# A nanobody against 4a-hydroxytetrahydrobiopterin dehydratase

The target is 4a-hydroxytetrahydrobiopterin dehydratase from Alphaproteobacteria.

Target sequence: MDPICEACLETADPADQKDIDAFTASSKEWMLVVEDNTPKLTKVYKFANFEEAQDYTNKVSRLAEDVGHHPVIVLQWGSVQVTWWSHKIKNIHPLDLILAERCDLAYAETKQIQV

Starting nanobody, numbered sequentially rather than by an antibody scheme: QVQLVETGGGLVQPGGSLRLSCAASGFTISPFIMGWARQVPGKGLEWVSYILPLGFAKYQDSVKGRFTISRDNAKSTVYLQMNSLKPEDTAVYYCATIEVRADQPEVDVSWGQGTQVTVSS

Modelled complex:
């Protein structure tokens, strides 16, 4: 049985700093920010209009529901900002890195790179 | 020089198997979404599968359960194991990198040279 959300456990181990550093170095537009002493990963995606941005937001929302772990999503005309962190540990969990990558995939799918 | 080179194509009977390889040179694949697309006669280009840097893979419905994508970042190589091949799998198969950039409304796709797979009696 697949775990619903390992990042939701108080005993979950945060991601190693080297893995976070490797991720942000390779995925340049994902930024590590610290808010209220909590490191978070954030990225802004651009779109041609509000409807395309809304479609992307729905894909990210479905992903979050399927996994049981949820980001902050800010939807605006022509842009969506997605922010991942794990509330229980107030830190970044390896699942946040996985989900950040899947947000990039959702963006590519919105741009019609679909299977 | 940055290149993607596919190998492993050929002629195979229905029900057979092939393993495609995609070797990258001039860069490392580790940060990229890697994918396979195919040019099916009469249907145009379609995405078959892709695999994310941390290993999540997704497949076109028609190949689920028959095809497996994998990556070896140390060898800068992506694989597509194709089992239970059918005549409709006949196509030129291309390896690709997919790069999502935040400051652009488009994605960047870089293509390999392609390898022919023919499934026929």
């Amino acid at each position: 049985m697949d775990p619903i959300c390992e990042a939701c456990l108080e005993t979950a181990d945060p991601a190693d700093q080297k893995d976070i550093d490797a991720f942000t170095a390779s995925s340049k537009e994902w930024m590590l920010v610290v808010e209220d002493n909590t490191p978070k990963l954030t990225k802004v995606y651009k779109f041609a209009n509000f409807e395309e941005a809304q479609d992307y937001t729905n894909k990210v929302s479905r992903l979050a529901e399927d996994v049981g772990h949820h980001p902050v999503i800010v939807l605006q005309w022509g842009s969506v900002q997605v922010t991942w962190w794990s509330h229980k540990i107030k830190n970044i969990h390896p699942l946040d890195l996985i989900l950040a990558e899947r947000c990039d995939l959702a963006y590519a799918e919105t741009k019609q790179i679909q299977v | 020089q940055v290149q993607l080179v596919e190998t492993g194509g050929g002629l195979v009977q229905p029900g057979g198997s092939l393993r495609l390889s995609c070797a990258a040179s001039g860069f490392t694949i580790s940060p990229f979404i890697m994918g396979w697309a195919r040019q099916v006669p009469g249907k145009g280009l379609e995405w078959v599968s892709y695999i994310l840097p941390l290993g999540f893979a997704k497949y076109q419905d028609s190949v689920k359960g028959r095809f497996t994508i994998s990556r070896d970042n140390a060898k800068s190589t992506v694989y597509l194991q194709m089992n239970s091949l059918k005549p409709e799998d006949t196509a030129v198969y291309y390896c690709a990198t997919i790069e999502v950039r935040a400051d652009q409304p488009e994605v960047d796709v870089s293509w390999g040279q392609g390898t022919q797979v023919t499934v026929s009696s």

However plausible they seem, the structures and binding effects described here are predictions, not measurements.

## Side-chain shape in CDR2 and CDR3

The first mutant changes the binder's Ala102 to Gly, in CDR3, and ranks far lower than the starting design. The alanine rests against target Glu29, whereas the glycine version cannot be placed reliably on the target. Losing the methyl group may both remove packing and loosen the loop.

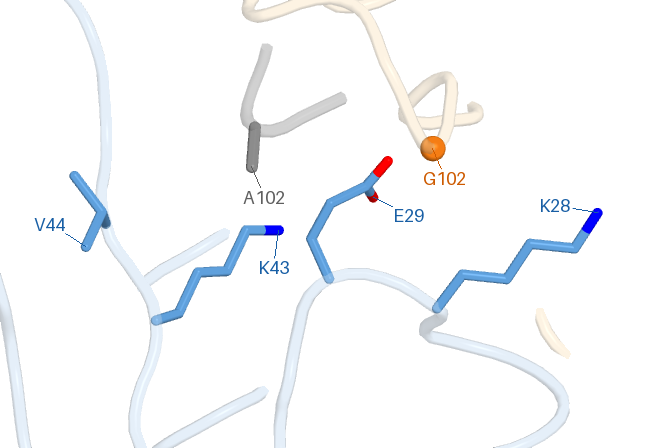
Ala102 to Gly, overlaid on the earlier pose, with the old side chain gray, the new residue orange, and target Lys28, Glu29, Lys43 and Val44 blue. In every panel, a dashed line is a polar contact in that particular model; the description keeps to bonds found in a majority of the models.

With Leu54 to Tyr, in CDR2, predicted affinity is much lower. The leucine lies against target Ile98 and Glu101, and its backbone hydrogen-bonds to that glutamate. No dependable binding geometry emerges for tyrosine, whose longer, rigid ring may not fit here.

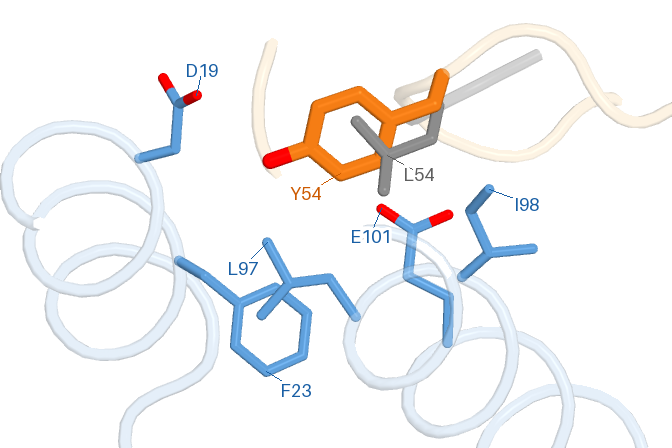
Leu54 to Tyr, overlaid on the earlier pose near target Leu97, Ile98 and Glu101.

Pairing Leu52 to Ile in CDR2 with Val100 to Ile in CDR3 gives a mutant that ranks lower. Leu52 touches target Glu101, Arg102 and Leu105, while Val100 meets target Tyr45, Asp104 and Tyr107. Both substitutions alter shape while staying hydrophobic, but the mutant's placement is uncertain and their effects cannot be separated.

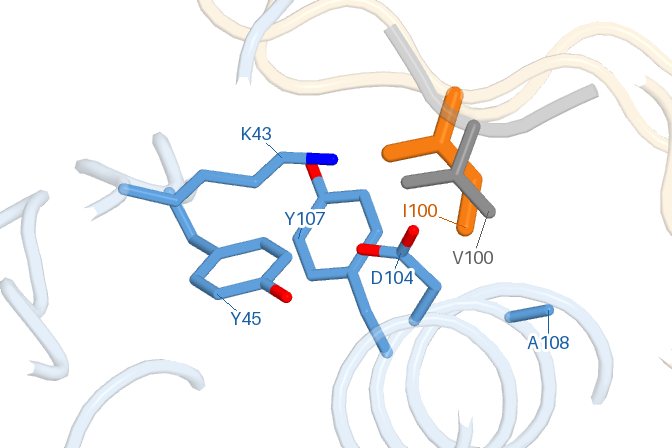
Val100 to Ile beside target Tyr45, Asp104 and Tyr107.

Leu52 to Phe, made alone, ranks far lower. The leucine's fit against the target helix gives way to an unreliable model, suggesting that an aromatic ring is too bulky for this spot.

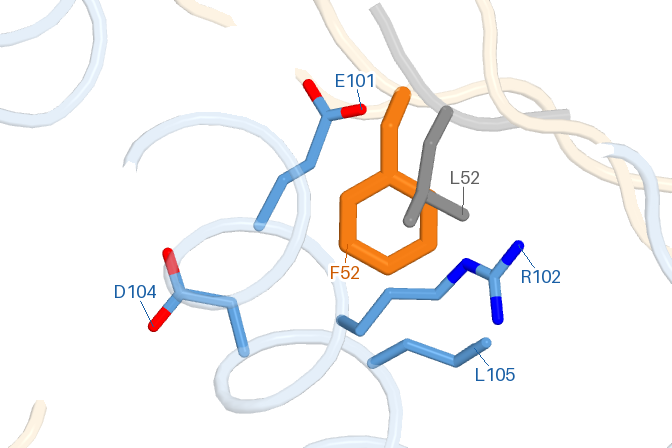
Leu52 to Phe with target Glu101, Arg102, Asp104 and Leu105.

## Position 56 and the target helix

Predicted affinity is much lower for Phe56 to Leu, in CDR2. The phenylalanine covers target Arg102 and Leu105, and with leucine the binder has no convincing placement. A flat ring probably lies along an arginine better than a smaller, branched side chain can.

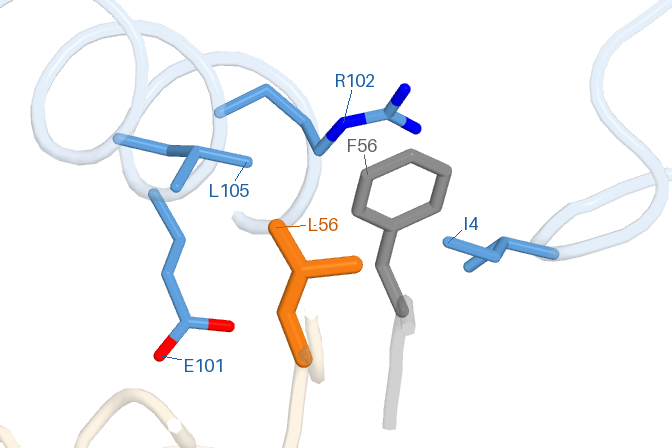
Phe56 to Leu near target Glu101, Arg102 and Leu105.

Phe56 to Tyr ranks higher and replaces the starting design as the running best. The ring touches the same target residues, Arg102 and Leu105, so the contacts alone do not explain the gain. The added hydroxyl may suit the polar surroundings of the arginine.

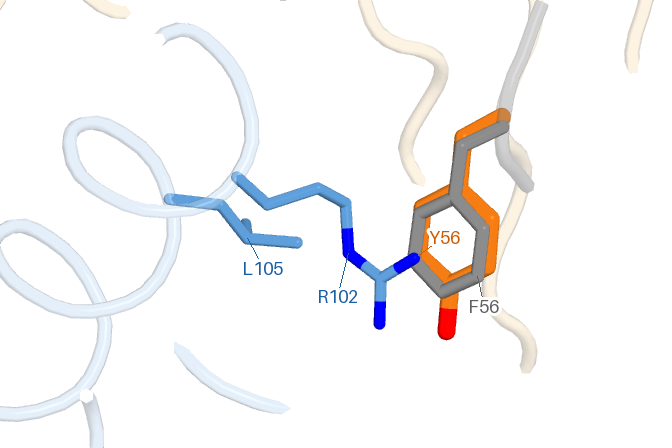
Phe56 to Tyr beside target Arg102 and Leu105.

## CDR3 and CDR1 at the target surface

Asp103 to Glu, in CDR3, leaves predicted affinity about the same and is not kept. The aspartate sits near target Glu29, a like charge, while the longer glutamate only grazes target Glu29 and Lys46. Binder Trp47 gains contact with target Val115, but binder Tyr50 loses target Gln114 and binder Pro105 loses a backbone hydrogen bond to target Tyr107. These shifts may cancel.

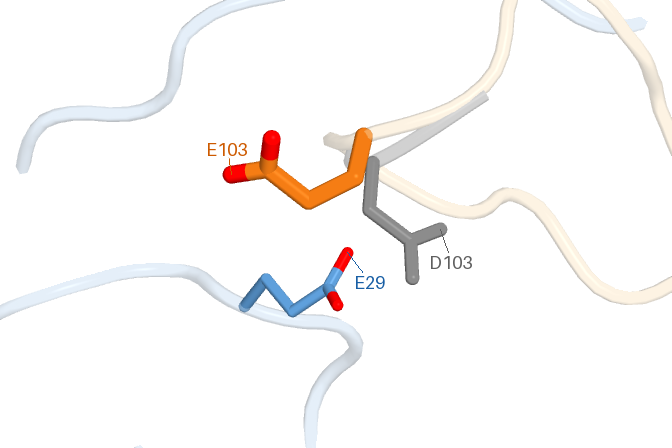
Asp103 to Glu beside target Glu29.

In CDR1, Ile33 to Leu ranks far lower. The isoleucine contacts target Asp104 and Leu105 in the running best, and the mutant yields no trustworthy complex. Since the two side chains are the same size, the position of the branch seems to matter.

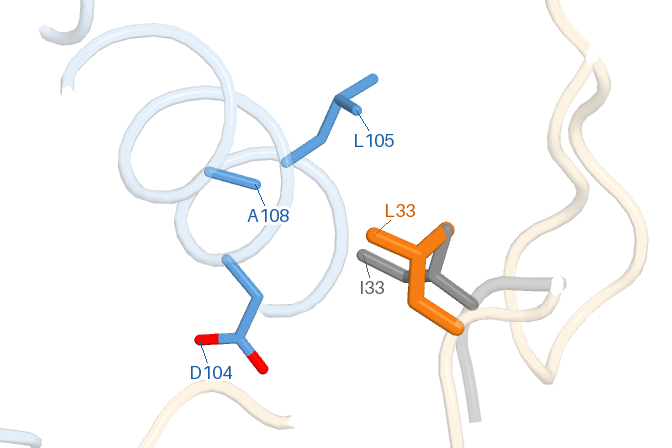
Ile33 to Leu with target Asp104, Leu105 and Ala108.

Changing the binder's Pro105 to Glu, in CDR3, makes predicted affinity much higher, and this mutant becomes the running best. Proline touches target Lys46 and Phe47, with backbone hydrogen bonds to target Tyr107 and Lys111. Glutamate keeps that packing and trades those bonds for a salt bridge to target Lys111 and a hydrogen bond to the backbone of target Ala48, which it also touches.

Elsewhere, binder Tyr56 gains a hydrogen bond to target Arg102, and binder Trp47 meets target Gln114 and Val115. The gains apparently outweigh a nearby like charge, target Glu52, and some packing lost by binder Lys58, Val100 and Ala102.

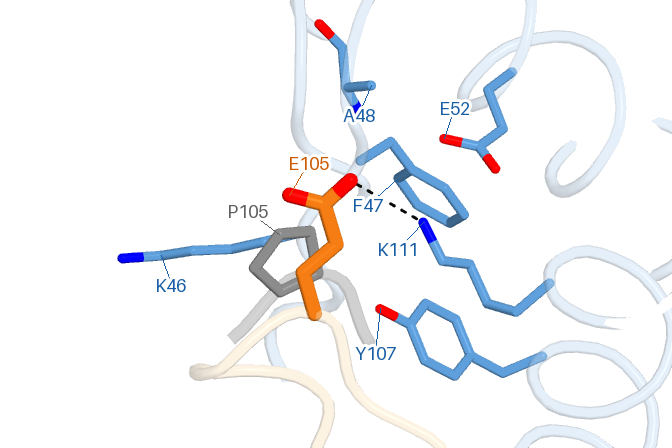
Pro105 to Glu among target Lys46, Phe47, Ala48, Glu52 and Lys111.

## Along the target's C-terminal helix and tail

A mutant combining Lys58 to Tyr in CDR2 with Ile98 to Asp in CDR3 ranks far lower. Lys58 touches target Leu105 and forms a salt bridge with target Glu109, while binder Ile98 only brushes target Ala108. The mutant cannot be positioned with confidence. Losing the charge pair, putting a charge at a hydrophobic position, or both could be responsible.

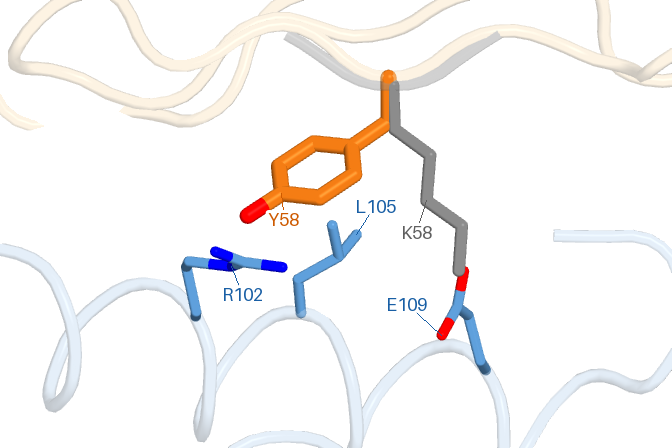
Lys58 to Tyr, overlaid on the earlier pose near target Arg102, Leu105 and Glu109.

Tyr50 to Val in CDR2, together with Asp103 to Glu, ranks higher, and both substitutions join the running best. Valine keeps the tyrosine's contacts with target Leu105 and Val115, and binder Lys58 regains contact with that same Val115. Glu103 retains a backbone hydrogen bond to target Glu29 and stays near its charge, but no longer presses against it. Asp103 to Glu made little difference earlier, which hints that the smaller residue at 50 helps, but the background has changed and neither substitution can take sole credit.

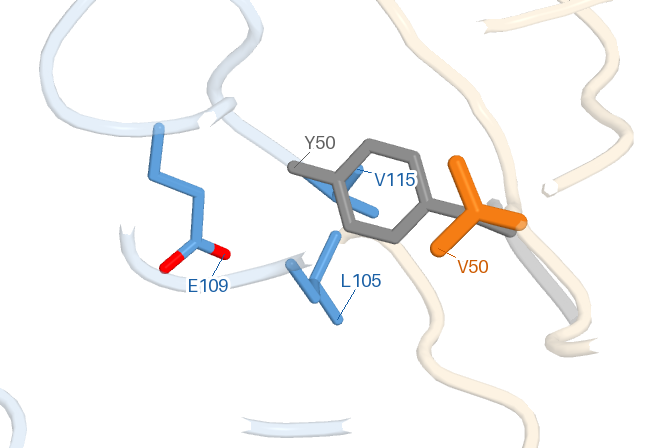
Tyr50 to Val with target Leu105, Glu109 and Val115.

Predicted affinity hardly moves with Val109 to Thr, in CDR3, so valine stays. Either residue only skims target Ile113, which may be why adding a hydroxyl matters so little.

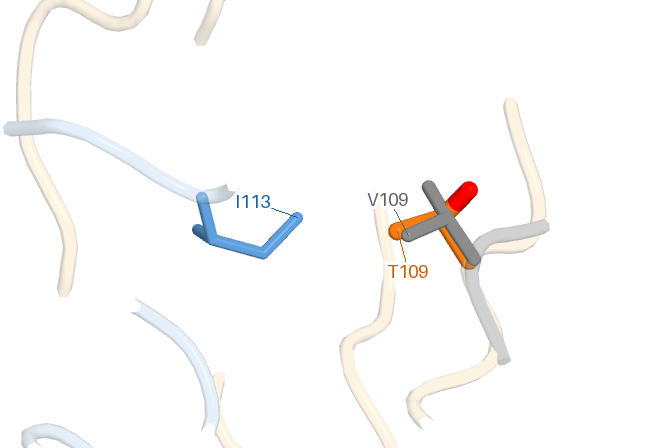
Val109 to Thr beside target Ile113.

Making Val50 to Pro and Tyr56 to Asn together lowers predicted affinity. Proline holds on to target Leu105 but loses target Val115. Asparagine still hydrogen-bonds to target Arg102, but gives up the ring's packing against target Arg102 and Leu105. It touches target Ile98 instead, a contact that binder Leu54 loses. Reduced hydrophobic coverage is a plausible cause, though proline could also strain the backbone.

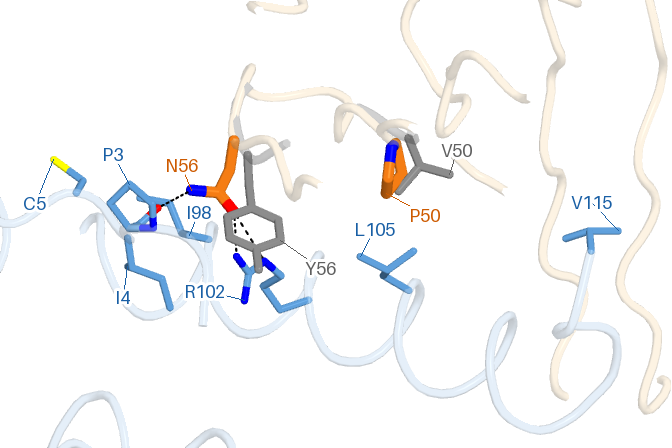
Tyr56 to Asn and Val50 to Pro with target Ile98, Arg102, Leu105 and Val115.

Leu52 to Ile, now on its own, ranks about level with the running best and is not adopted. Isoleucine keeps target Glu101 and Leu105 but loses target Arg102, while binder Ile33 picks up target Asp104. This tolerance casts suspicion on Val100 to Ile in the earlier pair, although that pair was made in a different background.

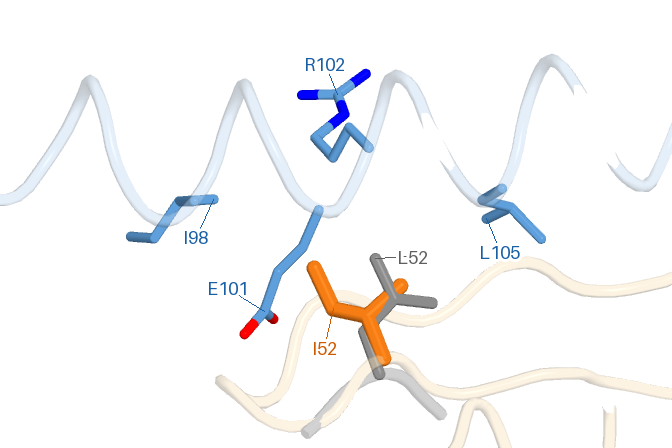
Leu52 to Ile near target Ile98, Glu101, Arg102 and Leu105.

## CDR3 and the target strand

The binder's Ala102 to Trp ranks far lower. In the running best, alanine nestles against target Tyr45 and Tyr107, and its backbone hydrogen-bonds to target Glu29 and to the backbone of target Lys46. Tryptophan instead lies against target Glu29 and Lys43, hydrogen-bonding to the former. Binder Glu103 and Glu105 also lose their hydrogen bonds to target Glu29 and Ala48, respectively. The large ring seems to displace the loop, so with glycine also disfavored, this position appears to need a small side chain.

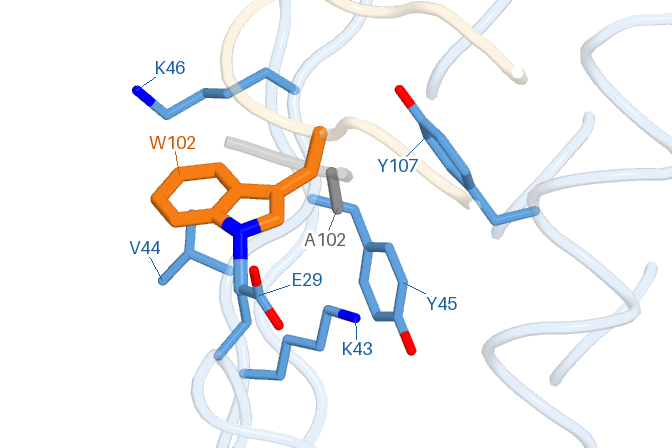
Ala102 to Trp among target Glu29, Lys43, Tyr45, Lys46 and Tyr107.

For Glu103 to Ser combined with Glu105 to Pro, predicted affinity is much lower. Serine makes only faint contact with target Glu29. Proline scarcely reaches target Tyr107 and Lys111, and lacks the glutamate's salt bridge and hydrogen bond. Binder Ala102 also loses its backbone pairing with target Lys46 and its contact with target Tyr107. This agrees with the earlier gain from Glu105, though serine may contribute to the drop.

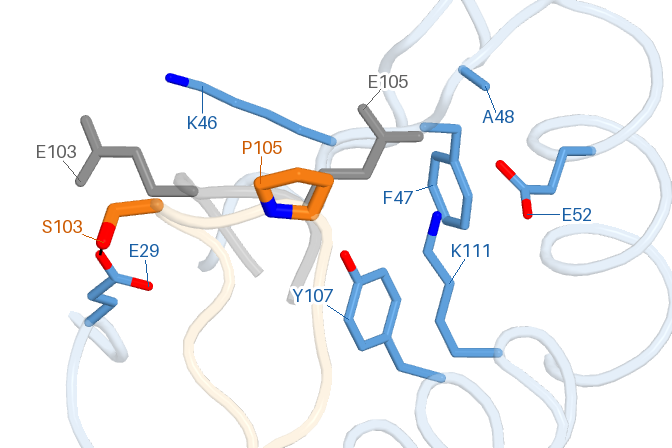
Glu105 to Pro and Glu103 to Ser with target Glu29, Lys46, Tyr107 and Lys111.

Pro31 to Val in CDR1, paired with Glu105 to Trp, ranks far lower. Valine touches target Ser26 just as proline does. Tryptophan preserves packing against target Lys46, Phe47 and Ala48 but makes neither of the glutamate's polar links, and binder Ala102 again loses its backbone bond to target Lys46. Packing alone seems insufficient at binder position 105, although an effect of Val31 cannot be excluded.

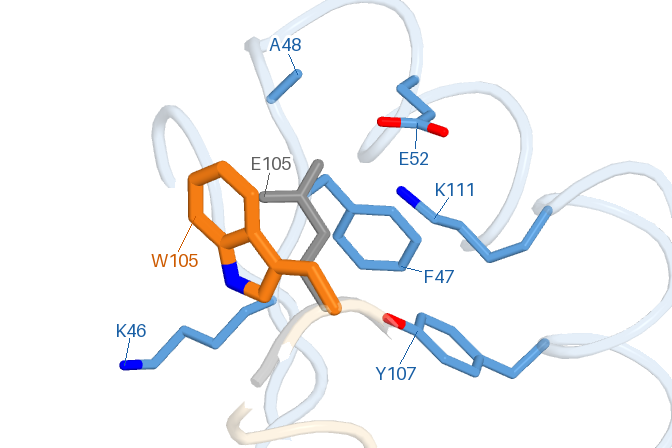
Glu105 to Trp near target Lys46, Phe47, Ala48 and Lys111.

## CDR2 beside target Arg102

Tyr56 to Trp leaves predicted affinity essentially unchanged, and tyrosine stays. Tryptophan still lies against target Arg102, but exchanges the hydrogen bond and the contact with target Leu105 for contact with target Ile98. An aromatic face against the arginine may be the main requirement.

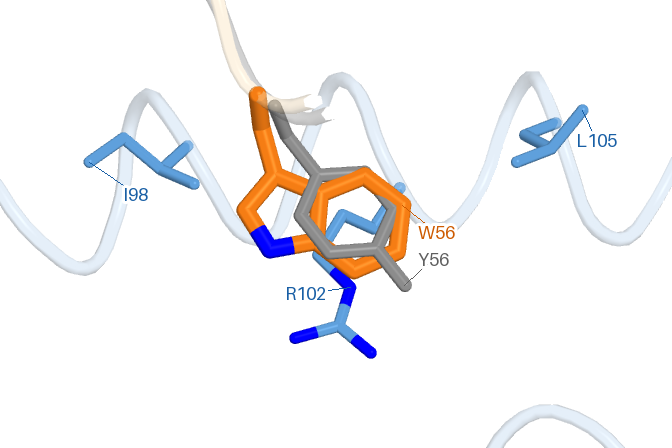
Tyr56 to Trp beside target Ile98, Arg102 and Leu105.

## The interface as a whole

The best design overall carries Tyr50 to Val, Phe56 to Tyr, Asp103 to Glu and Pro105 to Glu. It ranks far higher than the starting design, and its interface is modelled with confidence.

Final sequence: QVQLVETGGGLVQPGGSLRLSCAASGFTISPFIMGWARQVPGKGLEWVSVILPLGYAKYQDSVKGRFTISRDNAKSTVYLQMNSLKPEDTAVYYCATIEVRAEQEEVDVSWGQGTQVTVSS

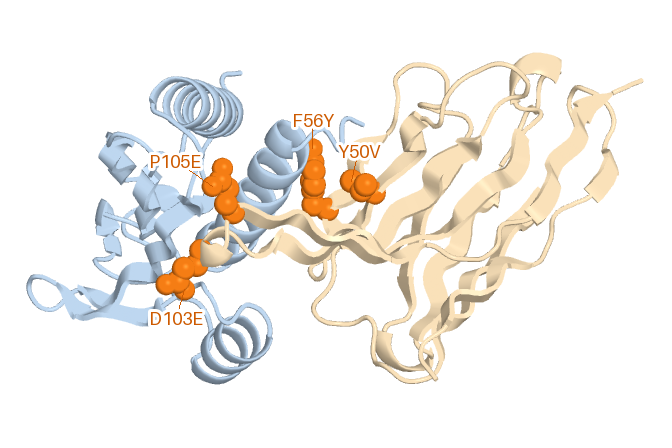
The final complex, with the target pale blue, the binder pale orange, and the substituted side chains Val50, Tyr56, Glu103 and Glu105 as orange spheres.

The predictions favor a binder that covers the target helix around Leu105 with closely fitting hydrophobic side chains. On the binder, that means isoleucine at 33, leucine or isoleucine at 52, and leucine at 54, with valine sufficient at 50. Position 56 does best with tyrosine or tryptophan against target Arg102. Binder Lys58 pairs with target Glu109, and framework Trp47, never varied here, covers the target's tail.

In CDR3, the predictions favor glutamate at 105, the clearest single gain, reaching target Lys111 and the backbone of target Ala48. They also favor alanine at 102, where the loop pairs with the backbone of target Lys46. Binder position 103 accepts either acidic residue, and 109 accepts valine or threonine.

The substitutions to avoid in the binder are phenylalanine at 52, tyrosine at 54, leucine at 33 or 56, and glycine or tryptophan at 102. Mutants that give up the salt bridge from Lys58 or Glu105 also rank far lower, though each carries a second substitution.